A tryptophan sat on a helix at the binding site, with a serine, a leucine and a glutamate close by. It belonged to the target, an HTH cro/C1-type domain-containing protein from Noviherbaspirillum, and the binder facing it was a 118-residue nanobody.

The target sequence: MTEVATFPNYDPNNLLNALIAHLGLSSDGALSRRLKIARDVLGAIRAGRIQVGGSMLLWIQEATGISVEELRRLMGDRRARYRLSVPVLIPRGAATN

The starting nanobody: EVQLQESGGGLVQAGGSLRLSCAASGSISSSSDVGWYRQAPGKQREVVAVIFGRGRTYYVDSVKGRFTISRDNAKNTVYLQMNSLKPEDTAVYYCNVERWRGYYTQEWGKGTLVTVSS

Here is the predicted structure of the unmutated complex.
Amino acid sequence: MTEVATFPNYDPNNLLNALIAHLGLSSDGALSRRLKIARDVLGAIRAGRIQVGGSMLLWIQEATGISVEELRRLMGDRRARYRLSVPVLIPRGAATN
Amino acid sequence: EVQLQESGGGLVQAGGSLRLSCAASGSISSSSDVGWYRQAPGKQREVVAVIFGRGRTYYVDSVKGRFTISRDNAKNTVYLQMNSLKPEDTAVYYCNVERWRGYYTQEWGKGTLVTVSS
């Protein structure tokens, strides 16, 4: 039993910046067009007003061919790797058997 | 703050079929992504199937051709038809509604257990 709570680093700006660079794009506007994700959604992600959820990662995977696993790595989301309890991006109250 | 309630889980023999339902307590926006996820004991929750708000669907490879996700917006209900079930499909299945256009929201159901015996 460990009492240390090590929270994963979560920075979706790393994801957005890596996508812009990896795809050879010039801006959030270009990324918005490429991903078909509205600019105000990208801005809200950068401002921390919304989080990148599982269905958005799947959407990006479908748009780019980059796997959800790699997208999580770019974002710094390590919760799945540590096997901690409910991931931060999943709401509390998920039923357990 | 929509509440989600799954039903249709249970014990079934390999090769059999089940239909899961997910009833929402209120209207689900047509722009929301709806999906089914599952978690086997000792494993991470994994995606099974998603209908994106634009209508395109996603299935994990292990269920393609066997499972079909659908939604009935008039009934605020999401379904998962599971055919040709295998023991490795045994898990707690969770319904999810996720919206990230505008501002982010996410709701999970409480889960329904599916056990597939050989």

The structures and effects on binding described here were a prediction model's educated guesses, and none was measured. Residues are numbered sequentially along each chain, not by an antibody scheme. Each mutant was built on the running best, initially the starting nanobody.

The first mutation, R54V, replaced a CDR2 arginine that rested against the target's tryptophan, Trp59. Set against the running best, the mutant was predicted to be a stronger binder, and R54V was carried forward. Valine kept the tryptophan contact in a shifted pose. Shedding a long, charged side chain may have mattered more than any new interaction.

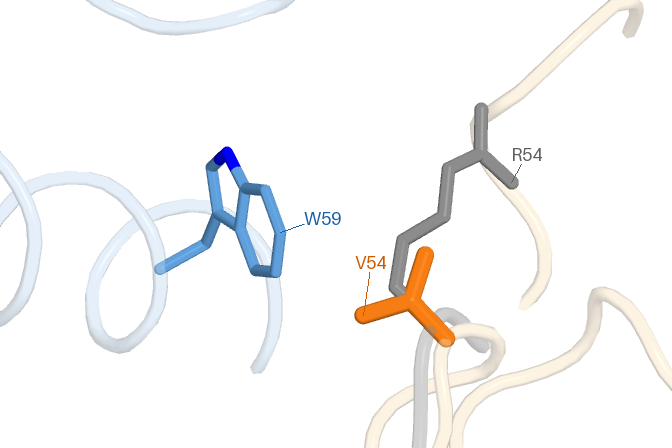
R54V beside target Trp59, with the old side chain gray, the new one orange and the target blue. Dashes in these pictures mark polar contacts in a single prediction; the discussion ignores those that don't recur across predictions.

W100V shrank a CDR3 tryptophan that lay against target Ile37, Met56 and Trp59 and hydrogen-bonded to target Ser55. For predicted binding, it was very harmful. The model could no longer place the nanobody reliably, probably because valine could not span the surface covered by the broad indole ring.

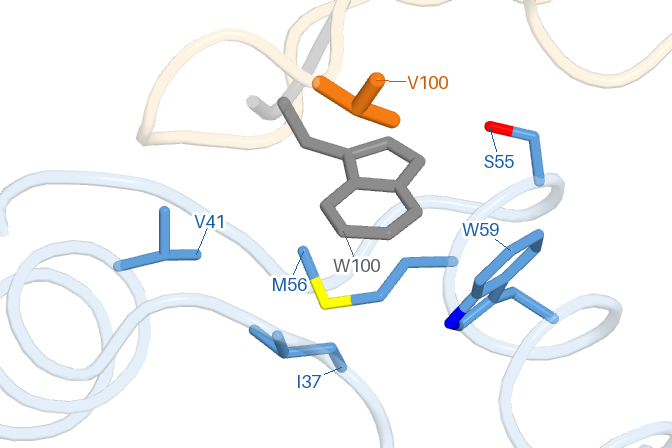
W100V with target Ile37, Val41, Ser55, Met56 and Trp59.

Next door, R101E reversed the charge of an arginine that only grazed target Trp59. The computed affinity declined. Glutamate found no lasting partner, and the pose shifted, bringing binder Trp100 against target Val52 and Gly53. The arginine may have helped to position the loop.

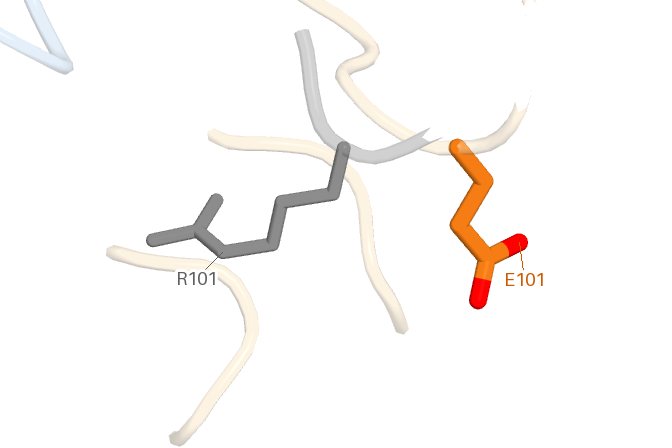
R101E, with no target residue near enough to draw.

F52L and Y58W changed two CDR2 aromatics together. Both had touched target Leu58, with Phe52 also reaching target Trp59 and Tyr58 reaching target Glu62. All told, the mutant was expected to bind more weakly. In a different pose, the new leucine met target Ser55 and Leu58, and the new tryptophan met target Leu58 and Val68. Neither mutation could be blamed alone.

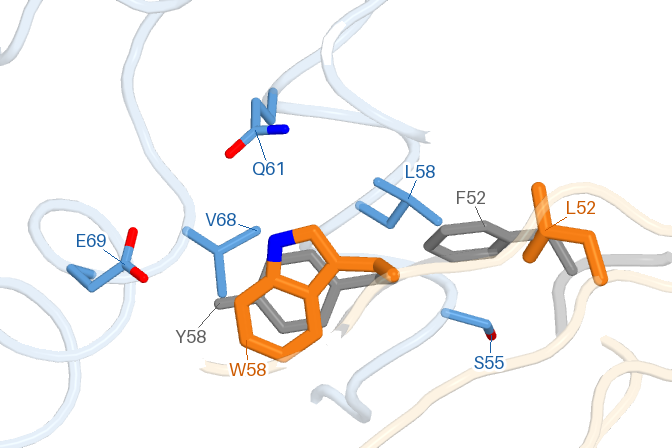
F52L and Y58W with target Ser55, Leu58, Gln61, Val68 and Glu69.

E98I replaced a CDR3 glutamate that sat against target Gly53 and hydrogen-bonded to both the backbone and side chain of target Ser55. Compared with the running best, this mutant was a far weaker binder in the model. No dependable pose emerged. Isoleucine's branched hydrocarbon cannot accept hydrogen bonds, which likely made it a poor match for this polar spot.

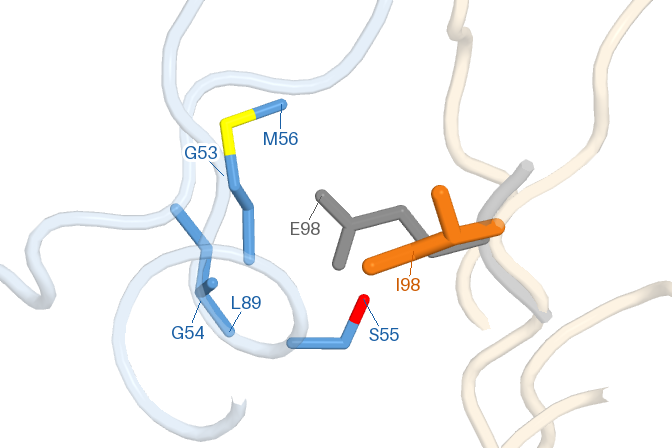
E98I with target Gly53, Gly54, Ser55, Met56 and Leu89.

V54N put a polar amide in place of the CDR2 valine touching target Trp59. For modelled binding it was inconsequential, and valine stayed. Asparagine reached the same tryptophan in a shifted pose, suggesting that the earlier gain owed more to losing arginine than to adding a hydrophobic group.

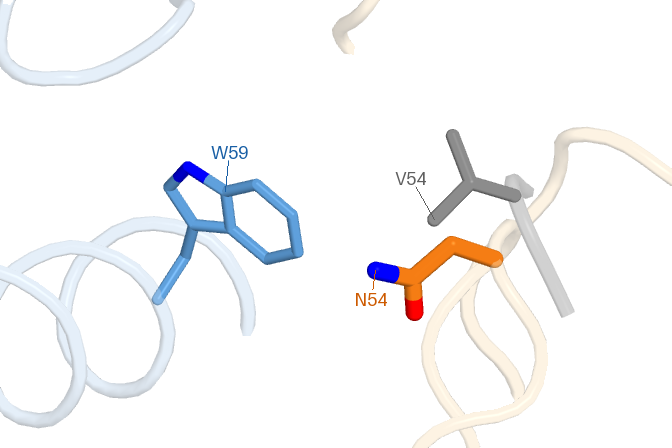
V54N beside target Trp59.

Y58L removed the binder ring that lay on target Leu58 and Glu62. The predicted affinity held steady, and tyrosine was retained. Leucine touched both of the same residues. As the pose shifted, the framework gained contacts with target Gly54 and Arg72 while CDR1 and CDR2 lost some of theirs, so the changes may have cancelled out.

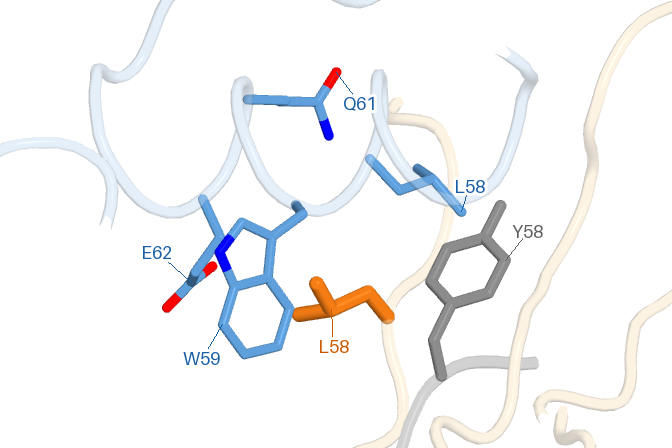
Y58L with target Leu58, Trp59, Gln61 and Glu62.

S31N in CDR1 and R99S in CDR3 altered two residues with no consistent target contact. On balance, the mutant was predicted to bind more strongly, and both mutations joined the running best. Neither new residue settled against the target, but the pose shifted and framework Tyr37 gained a hydrogen bond to the backbone of target Ser55. The benefit was presumably indirect, and either mutation or both could have supplied it.

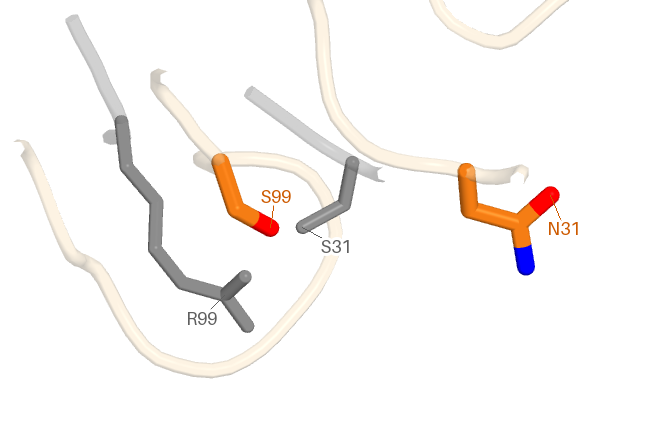
S31N and R99S, with no target residue near enough to draw.

R101G stripped away the CDR3 side chain that now brushed target Lys36, Ala38 and Trp59. For computed binding, this was severely harmful. The model found no convincing arrangement of the complex. Such light contacts hardly explained the loss, though a change in the loop's shape could have unsettled neighboring Trp100.

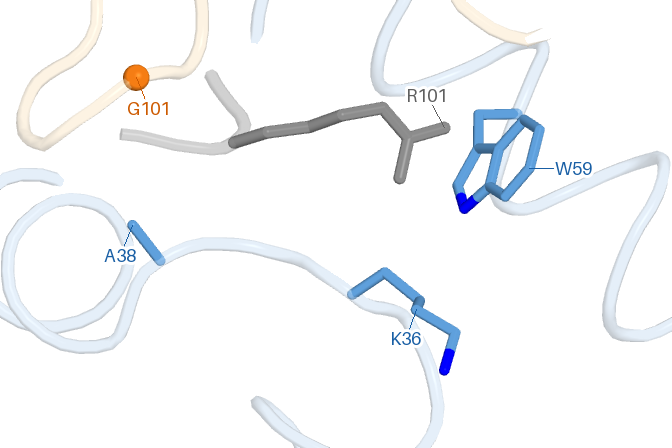
R101G with target Lys36, Ala38 and Trp59.

D33R and Y104R introduced two arginines. Asp33 in CDR1 had hydrogen-bonded to target Ser55, while Tyr104 in CDR3 had covered target Val41, Ile50 and Met56. The expected affinity declined sharply, and the nanobody's placement became uncertain. A charge on that hydrophobic patch or crowding near the serine could have been responsible.

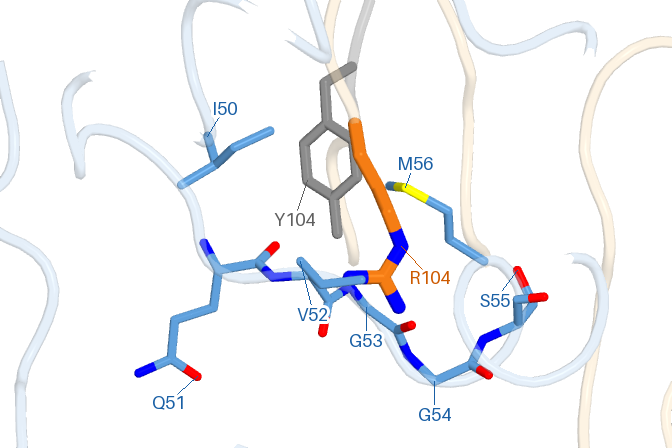
Y104R with the target stretch from Ile50 to Met56.

F52L returned alongside Y104S, removing the binder rings that lay on target Leu58 and Trp59 and on target Val41, Ile50 and Met56, respectively. All told, the mutant was modelled as binding far more weakly. It had no reliable pose, plausibly because too much hydrophobic surface was gone, although each mutation's share was unknown.

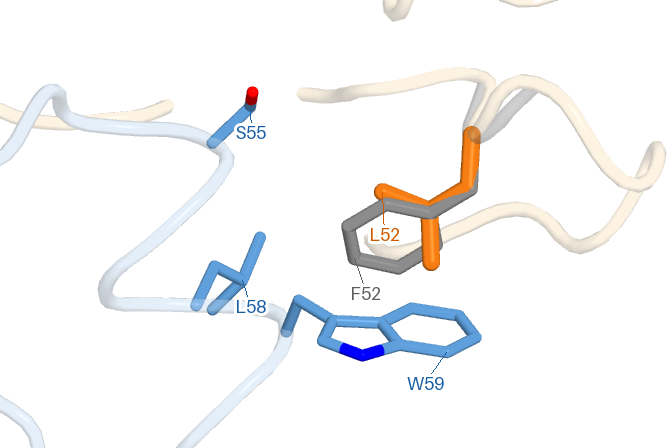
F52L with target Ser55, Leu58 and Trp59.

Y58R put a positive charge where the binder's tyrosine had touched target Leu58 and Glu62. Set against the running best, it was predicted to be a much weaker binder. Arginine kept both contacts and even formed a salt bridge with that glutamate, but the nanobody adopted a different pose. The ion pair apparently could not make up for the rearrangement.

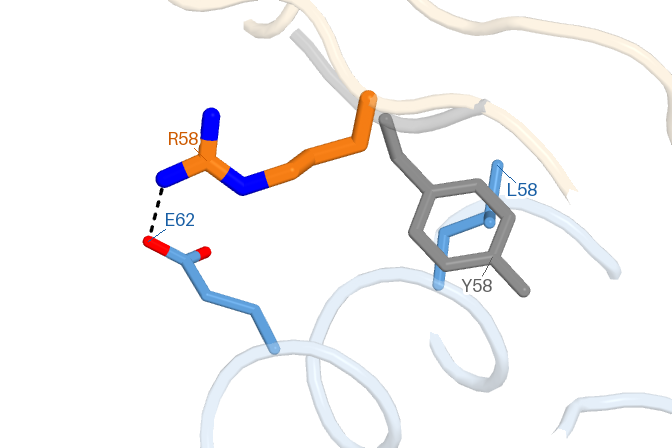
Y58R with target Leu58 and Glu62.

D33N and F52V neutralized the aspartate bonded to target Ser55 and shrank the phenylalanine lying on target Leu58 and Trp59. For predicted binding, the pair was harmful. The nanobody docked differently, with the asparagine bonding to the backbone of target Leu89 and the valine against target Leu89, Ile90 and Pro91. Losing the ring may have loosened CDR2's hold on the helix, but neither mutation was tested alone.

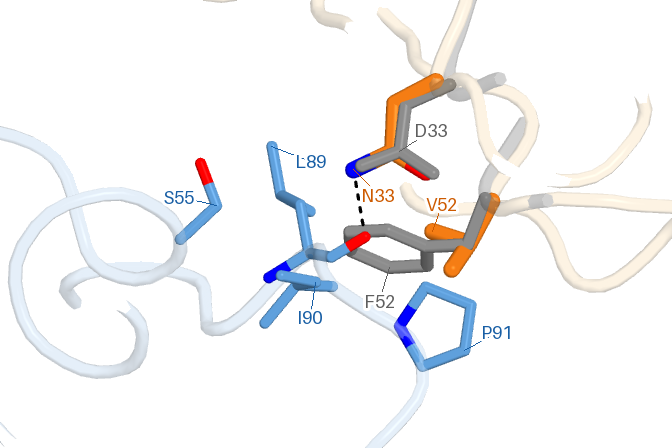
D33N and F52V with target Ser55, Leu89, Ile90 and Pro91.

Y58W, now by itself, enlarged the binder ring beside target Leu58 and Glu62. The modelled affinity declined. Tryptophan kept both contacts and added a hydrogen bond to the glutamate, but binder Tyr37 lost its bond to the backbone of target Ser55. The extra bulk probably nudged the nanobody into a poorer fit.

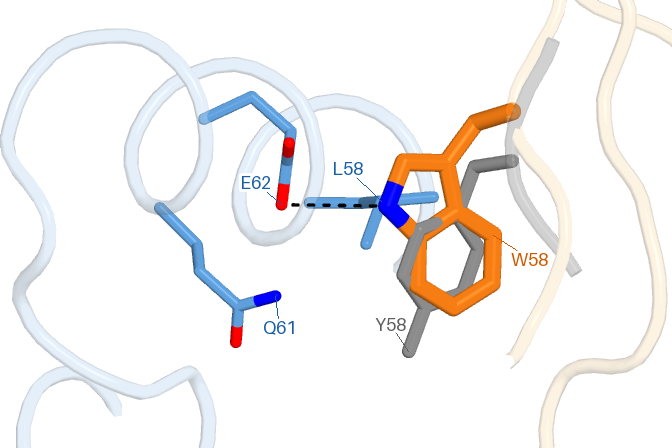
Y58W with target Leu58, Gln61 and Glu62.

R101A left a methyl group where arginine had skimmed target Lys36, Ala38 and Trp59. Overall, the mutant was expected to bind far more weakly. Alanine made no lasting contact. The shifted pose brought some new contacts elsewhere, but binder Trp100 left target Ile37 and binder Tyr37 lost its bond to target Ser55. Glycine's flexibility therefore seemed an incomplete explanation for R101G; a long side chain here may have supported the loop.

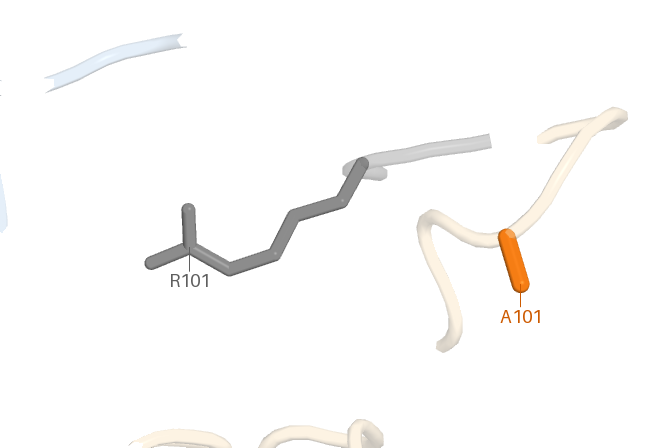
R101A, with no target residue near enough to draw.

D33A trimmed the CDR1 aspartate that touched and hydrogen-bonded to target Ser55. Compared with the running best, the mutant was a far stronger binder in the prediction, and D33A was kept. Alanine scarcely reached the serine, but binder Tyr37 gained a bond to that serine's side chain. Framework Gln44 and Val47 also met target Arg79 and Gly54, respectively, while binder Val54 and Glu98 lost contacts. Removing a charge that was costly to bury, and freeing some room, may have let the framework settle closer.

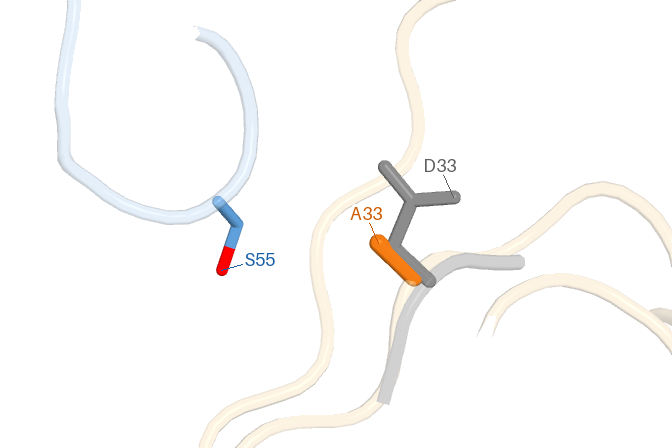
D33A beside target Ser55.

R56Y and Y104L replaced a CDR2 arginine salt-bridged to target Glu62 and the CDR3 tyrosine resting on target Val41 and Ile50. For computed binding, the combination was very harmful. No trustworthy pose remained, which could have reflected the lost ion pair, the lost ring or both.

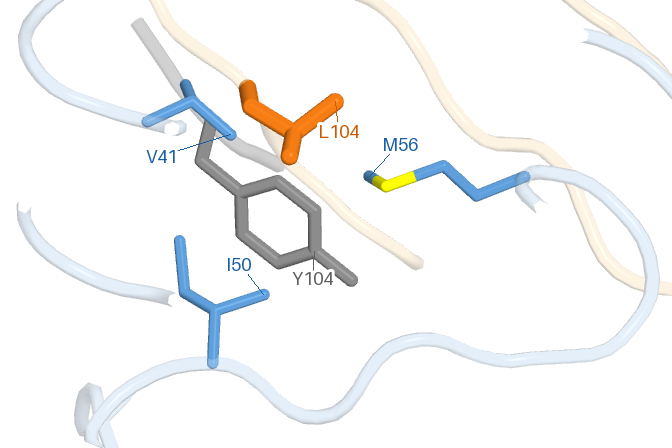
Y104L with target Val41, Ile50 and Met56.

The best design overall carried S31N, D33A, R54V and R99S. It was predicted to bind far better than the starting nanobody, with a confidently modelled interface.

Its sequence: EVQLQESGGGLVQAGGSLRLSCAASGSISSNSAVGWYRQAPGKQREVVAVIFGVGRTYYVDSVKGRFTISRDNAKNTVYLQMNSLKPEDTAVYYCNVESWRGYYTQEWGKGTLVTVSS

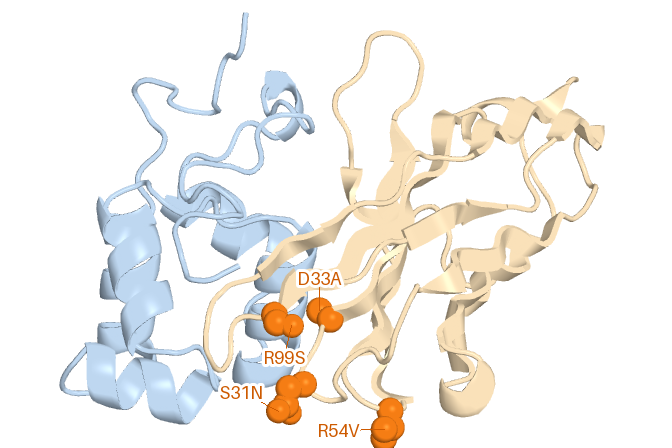
The final complex, with the target pale blue, the nanobody pale orange and the mutated side chains as orange spheres.

For this target, the predictions favored aromatic rings over the hydrophobic surfaces. Binder Trp100, spanning target Ile37, Val41, Met56 and Trp59, had the clearest support. Binder Phe52 on target Leu58 and Trp59, Tyr104 on target Val41 and Ile50, and the charged Arg56 opposite target Glu62 also looked worth keeping, though they were only changed in double mutants. Framework Val47 and Val50 added further cover for target Leu58.

Around target Ser55, the predictions favored a small, neutral alanine at binder position 33, with Tyr37 supplying the hydrogen bonds. Elsewhere on the binder, they preferred valine or asparagine to arginine at 54, and tyrosine or leucine to tryptophan or arginine at 58. They argued against swapping Glu98 for isoleucine, and against replacing Arg101, however lightly it touched the target.